# Mutations at a nanobody interface with a plant dioxygenase

The starting design is a 113-residue nanobody modelled against the probable 2-oxoglutarate-dependent dioxygenase at3g49630 from Lamiales, possibly a single domain of that protein.

Target sequence: MFVPLLQKNCLNAYHHFHEESFDVHREVTRAVTRLIALALDLNIDFFDQPEILGAPLATLRLLHYEDRISEPDKGIFGAGAHSDFGLITLLATDDVCGLQICKDKDAKPLTWENVPPLKGAFIVNLGDMLERWSNCIFRSTLHRVLGNGQERYSIAYFVEPSHDCVVECLATCQSDKNPPKFPPIISKDYLLQRYKDTHVDIKSYK

Starting nanobody: EVQLVESGGGVVQPGGSLRLSCVASRIDVKTTSMAWYRQTPGNQRDWLATITTDGTPFYADSVKGRFTVSRDNAKNTVYLQMNSLRPEDTALYYCRDRNKGYWGQGTLVTVSS

Predicted structure:
């Protein structure tokens, strides 16, 4: 049995991420992915397949943002603009504001919207793999974190299919007028390539 | 209703070969991604190979180089050619339509001296 370690080296926080926390995340993940399947005109249990979410790669991570005020015009952020690699991310935040999303990441200029904290709720970010799978019918969530002078904590639950999952454009997401935008790829190769391309330093969210 | 029927299982000695077939009805194998799995008693089904709608094959590390997945659209059939068989390949083998999630009934492969 493994429990994620807190980045801030707090034994109380280690106990806070007990097995009950993982059960809630797994149940919410299943509910959300079933809604996505229905929205894409798939069987409700499409993502429950053994190589998809039957044995998923899921990572729970505690994130800490320093009490620094962001200066976007100088490139100073709590976390710079990005999207997550996987299928979905469940994000729980404390009550400190800072999370922003971009609803239209193709727009020029980009417009950022605040996501206010909501007690007892998960924020669901869509990942790059879901965008690929759905032939861009779902778009991955471009987001960033601005600091406002207060420390900020969040708990992220990253959901990725197993390494053995083959990702190809879903049959319900393509047509003669909307042909597949991406070739088939196995999840292991996709995630390795994304990691190499971004050189993400998770410790250094600025 | 969609039906998938596996065949070609049997008893073979280590180092031997078998070719499994999966005949589909009421679904066209060229329009869907097809996959092979195997299951031993008390365990979950393990993915082995997928052939995508564009004909691209993918393999689990445990069978790469020994197994080959292929498709014959005219016969509406998917194949799994299994070479260099080992005792740990003994299992019930299933084909599956990955888009709609239909399973076949399975065919037994036993690799023993």
């Amino acid at each position: 049995m493994f429990v994620p370690l807190l980045q801030k080296n707090c034994l109380n926080a280690y106990h806070h991420f007990h097995e009950e926390s993982f059960d809630v995340h797994r149940e919410v993940t299943r509910a959300v992915t079933r809604l996505i399947a229905l929205a894409l005109d798939l069987n409700i249990d499409f993502f429950d397949q053994p190589e998809i979410l039957g044995a998923p790669l899921a990572t729970l991570r505690l994130l800490h943002y320093e009490d620094r005020i962001s200066e976007p015009d100088k490139g100073i952020f709590g976390a710079g603009a990005h999207s997550d690699f996987g299928l979905i991310t469940l994000l729980a935040t404390d009550d400190v504001c800072g999370l922003q999303i971009c609803k239209d990441k193709d727009a020029k200029p980009l417009t950022w919207e605040n996501v206010p904290p909501l007690k007892g709720a998960f924020i669901v970010n869509l990942g790059d793999m879901l965008e690929r799978w759905s032939n861009c019918i779902f778009r991955s969530t471009l987001h960033r974190v601005l600091g406002n002078g207060q420390e900020r904590y969040s708990i992220a639950y990253f959901v990725e299919p197993s390494h053995d999952c083959v990702v190809e454009c879903l049959a319900t997401c393509q047509s003669d007028k909307n042909p597949p935008k991406f070739p088939p790829i196995i999840s292991k190769d996709y995630l390795l390539q994304r990691y190499k391309d971004t050189h993400v330093d998770i410790k250094s969210y600025k | 209703e969609v039906q998938l029927v596996e065949s070609g299982g049997g008893v073979v000695q280590p180092g031997g070969s078998l070719r499994l077939s999966c005949v589909a009805s009421r679904i066209d194998v060229k329009t869907t991604s097809m996959a092979w799995y195997r299951q031993t008693p008390g365990n979950q089904r393990d993915w082995l190979a997928t052939i995508t709608t564009d004909g691209t094959p993918f393999y689990a590390d445990s069978v790469k180089g020994r197994f080959t997945v292929s498709r014959d659209n005219a016969k509406n059939t998917v194949y799994l050619q299994m070479n260099s068989l080992r005792p740990e390949d003994t299992a019930l083998y299933y084909c599956r339509d990955r888009n709609k999630g239909y399973w076949g009934q399975g065919t037994l492969v036993t690799v023993s001296s």

Residues are numbered sequentially along each chain, without an antibody numbering scheme. The nanobody's CDR1 and CDR2 meet target loops around Val166, Glu168 and Pro184, while CDR3 reaches Asn43, Gln49 and the helical Glu51. In the framework, Trp47 rests on the target's Asp164, Val166 and Ile186, Tyr37 hydrogen-bonds to Glu51, and Asp61 forms a salt bridge with Lys188.

All structures and outcomes here are computational predictions, not laboratory measurements. Each candidate mutates the current lead, initially the starting design, and is compared with it.

## Arg98 to Met

Changing Arg98 to Met in CDR3 is predicted to make binding far worse. The arginine forms a salt bridge with the target's Glu51 and hydrogen bonds involving Gln49 and the Val166 backbone. Methionine yields no reliable pose, plausibly because it lacks the charge and side-chain donors that link these target segments.

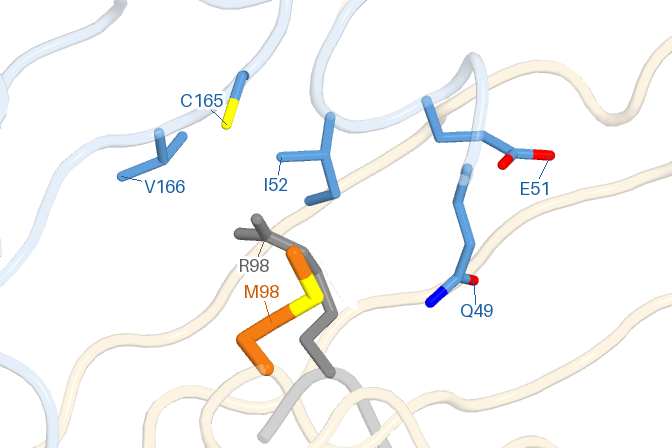
Arg98 to Met beside target Gln49, Glu51 and Val166, with the old side chain gray, the new one orange and target residues blue. Dashes in these pictures mark polar contacts in a single prediction; only those that persist from model to model count as bonds in the text.

## Asn99 to Arg

With Asn99 to Arg in CDR3, the candidate is inferior by the score. Asparagine grazes the target's Phe46, Glu168 and Ala171, whereas arginine only brushes Asn43. Nearby, the binder's Arg98 gains packing on Glu51 and Tyr37 loses it. The added charge apparently finds no partner.

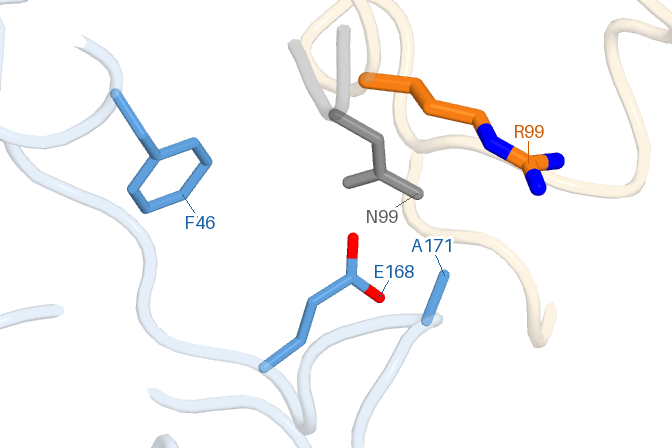
Asn99 to Arg, with target Phe46, Glu168 and Ala171.

## Ser33 to Asn

Mutating Ser33 to Asn in CDR1 gives a far inferior score. Serine hydrogen-bonds to the target's Glu168. Asparagine can also donate hydrogen bonds, yet no dependable placement emerges, which suggests that the site needs a shorter side chain.

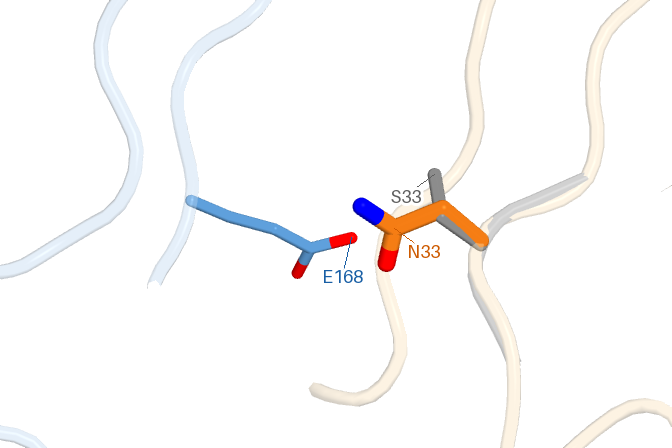
Ser33 to Asn, laid onto the earlier pose, with target Glu168.

## Phe58 to Lys

The CDR2 mutation Phe58 to Lys is predicted to bind much worse. The ring lies on a nonpolar target patch of Val166, Pro184, Ile185 and Ile186. With lysine the pose becomes uncertain, probably because a flexible, charged chain covers that surface poorly.

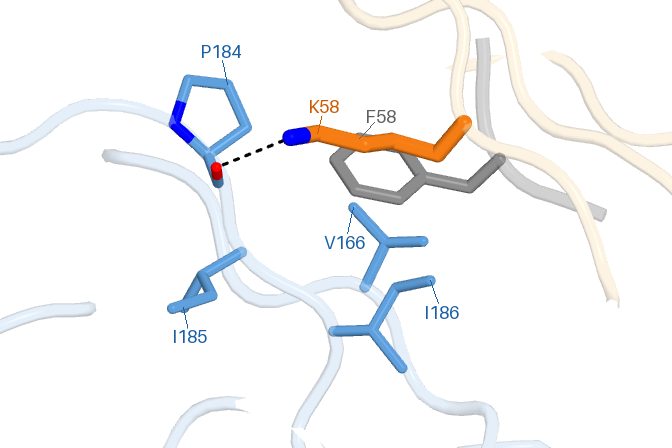
Phe58 to Lys, with target Val166, Pro184, Ile185 and Ile186.

## Arg96 to Leu

Arg96 to Leu, in CDR3, is predicted to bind better and becomes the current lead. Arginine rests against the target's Gln49, while leucine only skims Gln49 and Glu51. The binder's Tyr37 loses its packing on Glu51, but Arg98 gains a salt bridge to Glu168. The benefit may be indirect, with a smaller, neutral neighbour letting Arg98 settle between the glutamates.

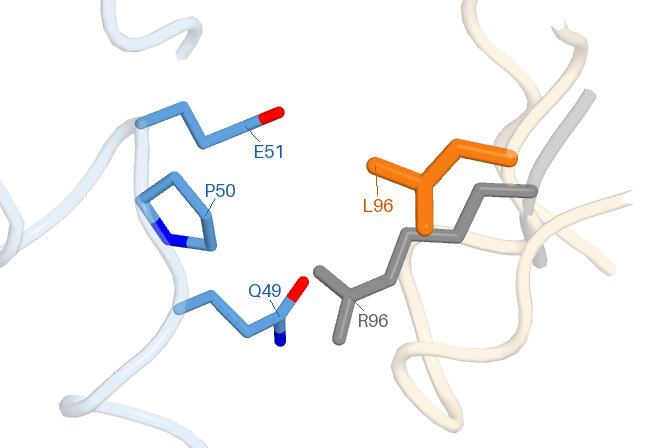
Arg96 to Leu, with target Gln49, Pro50 and Glu51.

## Lys100 to Thr

Replacing Lys100 with Thr in CDR3 leaves the score essentially unchanged, and the lead keeps lysine. Lysine makes marginal contact with the target's Asn43; threonine hydrogen-bonds to it through the backbone. Such a bond needs no particular side chain, which may explain the tolerance.

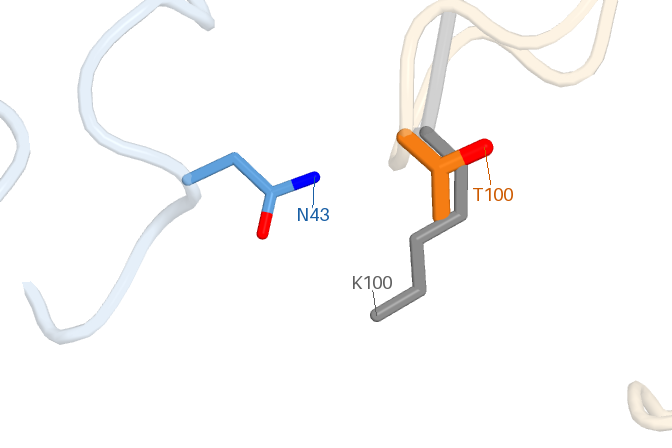
Lys100 to Thr, with target Asn43.

## Arg98 to Asn

A candidate carrying Arg98 to Asn is far inferior by the score. Arginine now bridges the target's Glu51 and Glu168, and without it the binder cannot be placed reliably. Since polar asparagine fares like nonpolar methionine, positive charge on a long side chain seems to be what matters.

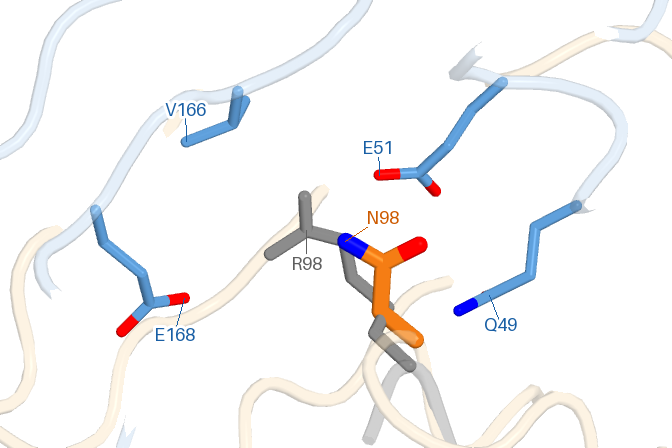
Arg98 to Asn, laid onto the earlier pose, with target Gln49, Glu51, Val166 and Glu168.

## Thr56 to Ser and Leu96 to Arg

Combining Thr56 to Ser in CDR2 with Leu96 to Arg worsens predicted binding. Serine loses threonine's faint contact with the target's Pro184. The restored arginine again leans on Gln49, and the binder's Tyr37 on Glu51. This agrees with the earlier preference for Leu96, though the serine's share is unresolved.

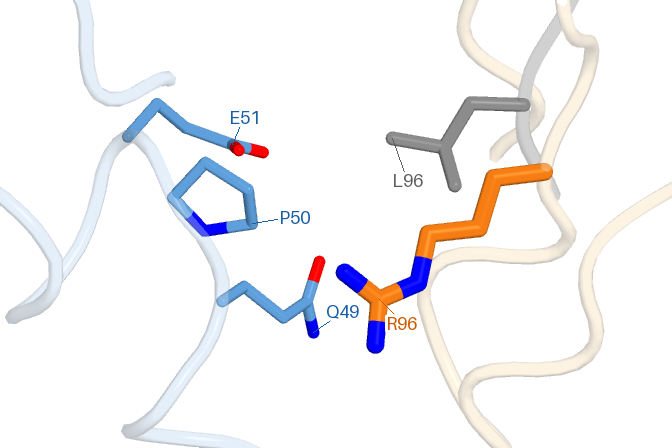
Leu96 to Arg, with target Gln49, Pro50 and Glu51.

## Thr53 to Met

Thr53 to Met in CDR2 is superior by the score and joins Leu96 in the current lead. Threonine hydrogen-bonds to the target's Glu168 through both backbone and side chain. Methionine keeps the backbone bond and lies against Glu168 and Ala171, so its longer nonpolar reach appears to outweigh the lost hydroxyl.

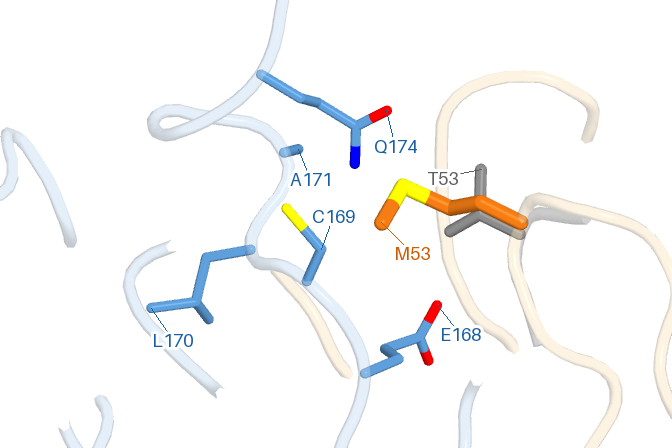
Thr53 to Met, with target Glu168, Leu170, Ala171 and Gln174.

## Leu96 to His and Arg98 to Lys

Together, Leu96 to His and Arg98 to Lys are predicted to bind worse. Histidine adds a hydrogen bond to the target's Gln49. Lysine retains arginine's contacts with Gln49 and Glu51, but loses Glu168 and the Val166 backbone. Its single amino group probably cannot span what a guanidinium does, although histidine may share the cost.

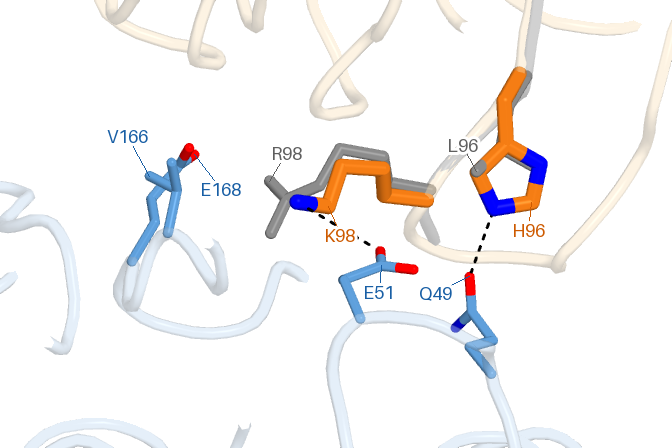
Leu96 to His and Arg98 to Lys, with target Gln49, Glu51, Val166 and Glu168.

## Thr52 to His and Phe58 to Pro

Pairing Thr52 to His with Phe58 to Pro in CDR2 gives a far inferior score and no trustworthy pose. Threonine normally sits against the target's Glu168 and Pro184, where histidine may be too bulky. Proline removes the ring from the nonpolar patch and constrains the backbone. Either could be responsible.

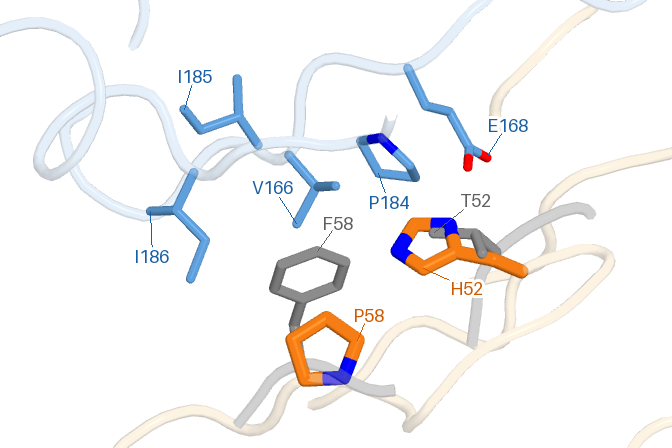
Thr52 to His and Phe58 to Pro, with target Val166, Glu168, Pro184, Ile185 and Ile186.

## Ser33 to His and Phe58 to Tyr

Predicted binding is also far worse for Ser33 to His with Phe58 to Tyr, and the pose is again unresolved. Histidine may crowd the target's Glu168, as asparagine seems to, while tyrosine brings a hydroxyl to the nonpolar patch. The pair cannot show whether tyrosine alone is tolerated.

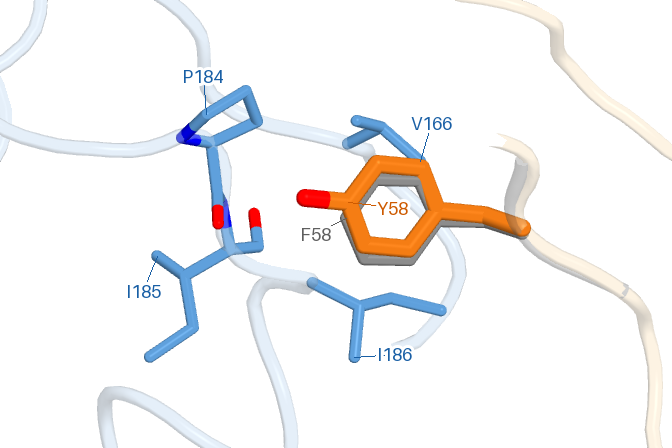
Phe58 to Tyr, laid onto the earlier pose, with target Val166, Pro184, Ile185 and Ile186.

## Asn99 to Leu and Gly101 to Met

The CDR3 pair Asn99 to Leu and Gly101 to Met is predicted to bind better, and both enter the current lead. Leucine rests on the target's Phe46, which asparagine only grazes. Methionine covers Asn43, Asp45, Phe46 and Gln49, where glycine just skims Gln49.

Elsewhere, the binder's Met53 trades packing on Glu168 for Gln174, Tyr37 loses its hydrogen bond to Glu51, and Arg98 packs less closely on that glutamate. Burial around Phe46 plausibly outweighs these losses, but neither mutation can be credited alone.

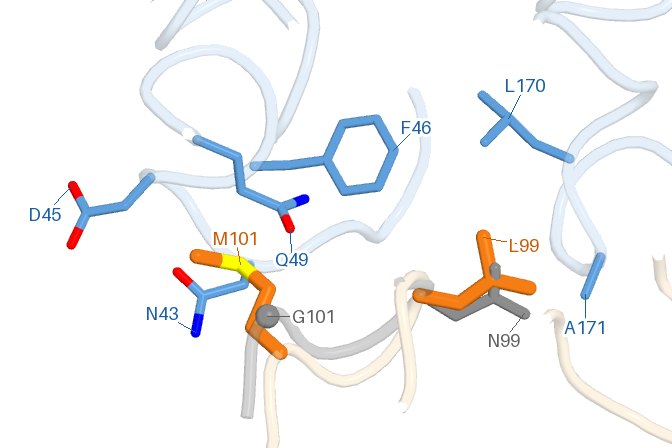
Asn99 to Leu and Gly101 to Met, with target Asn43, Asp45, Phe46 and Gln49.

## Thr50 to Leu and Leu96 to Phe

Introducing Thr50 to Leu in CDR2 alongside Leu96 to Phe makes the candidate far inferior by the score. The binder shifts: position 50 leaves the target's Val166 for Leu191 and Tyr195, and position 96 leaves Gln49 for Thr198. Binder Trp47 loses Asp164 and Ile186, and Met53 its backbone bond to Glu168. One or both larger side chains may not fit the original arrangement.

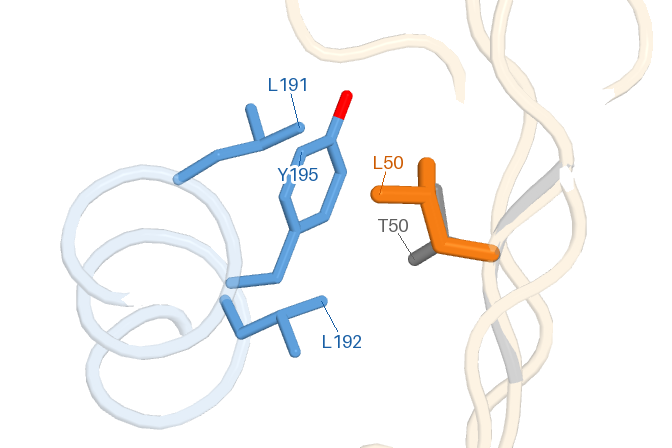
Thr50 to Leu, with the old binder laid onto the new pose, near target Leu191, Leu192 and Tyr195.

## Met53 to Gln and Phe58 to Ile

Met53 to Gln with Phe58 to Ile is predicted to bind much worse. Glutamine keeps the target's Glu168 and Ala171 but loses Gln174, and isoleucine covers the nonpolar patch except for Ile185. New contacts from binder Tyr37 to Glu51 and Trp47 to Val166 do not compensate. Reduced packing may contribute, but these modest changes do not fully explain so large a drop.

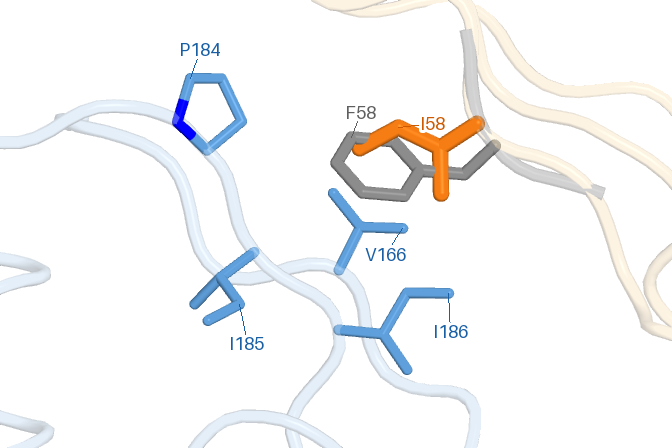
Phe58 to Ile, with target Val166, Pro184, Ile185 and Ile186.

## Leu99 to Ile

Leu99 to Ile scores about level with the current lead, which keeps leucine. Isoleucine only brushes the target's Phe46 and Leu170, so leucine's closer fit on Phe46 appears dispensable while the binder carries Met101.

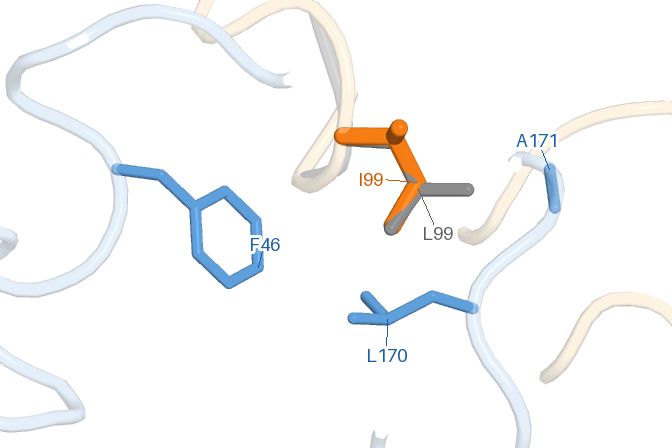
Leu99 to Ile, with target Phe46, Leu170 and Ala171.

## The resulting design

The best design carries Thr53 to Met, Arg96 to Leu, Asn99 to Leu and Gly101 to Met. It is predicted to bind far better than the starting nanobody, and its interface is modelled with confidence.

Final nanobody: EVQLVESGGGVVQPGGSLRLSCVASRIDVKTTSMAWYRQTPGNQRDWLATITMDGTPFYADSVKGRFTVSRDNAKNTVYLQMNSLRPEDTALYYCLDRLKMYWGQGTLVTVSS

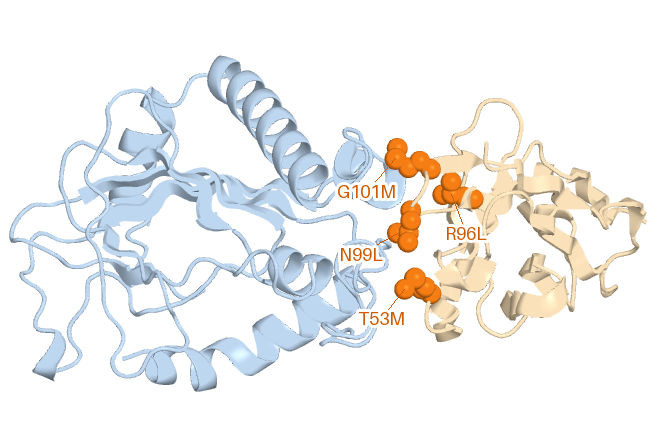
The final complex, with the target pale blue, the binder pale orange and side chains that differ from the start as orange spheres.

## What this target favors

The predictions favor a binder with arginine at 98 between the target's Glu51 and Glu168, a small serine at 33 bonded to Glu168, and phenylalanine at 58 across Val166, Pro184, Ile185 and Ile186. Binder Trp47, Asp54 and Asp61 also keep contacts throughout the successive leads, but their importance is untested.

Around this core, the predictions reward nonpolar side chains: methionine at 53 toward the target's Ala171 and Gln174, leucine at 96, and leucine or isoleucine at 99 together with methionine at 101 near Phe46. Position 100 accepts lysine or threonine.

They disfavor neutral replacements for Arg98, enlargement of Ser33, lysine at 58, and arginine at 96 or 99. Bulkier residues at 50 and 52, and other replacements for Phe58, also warrant caution, although that evidence comes only from paired mutations.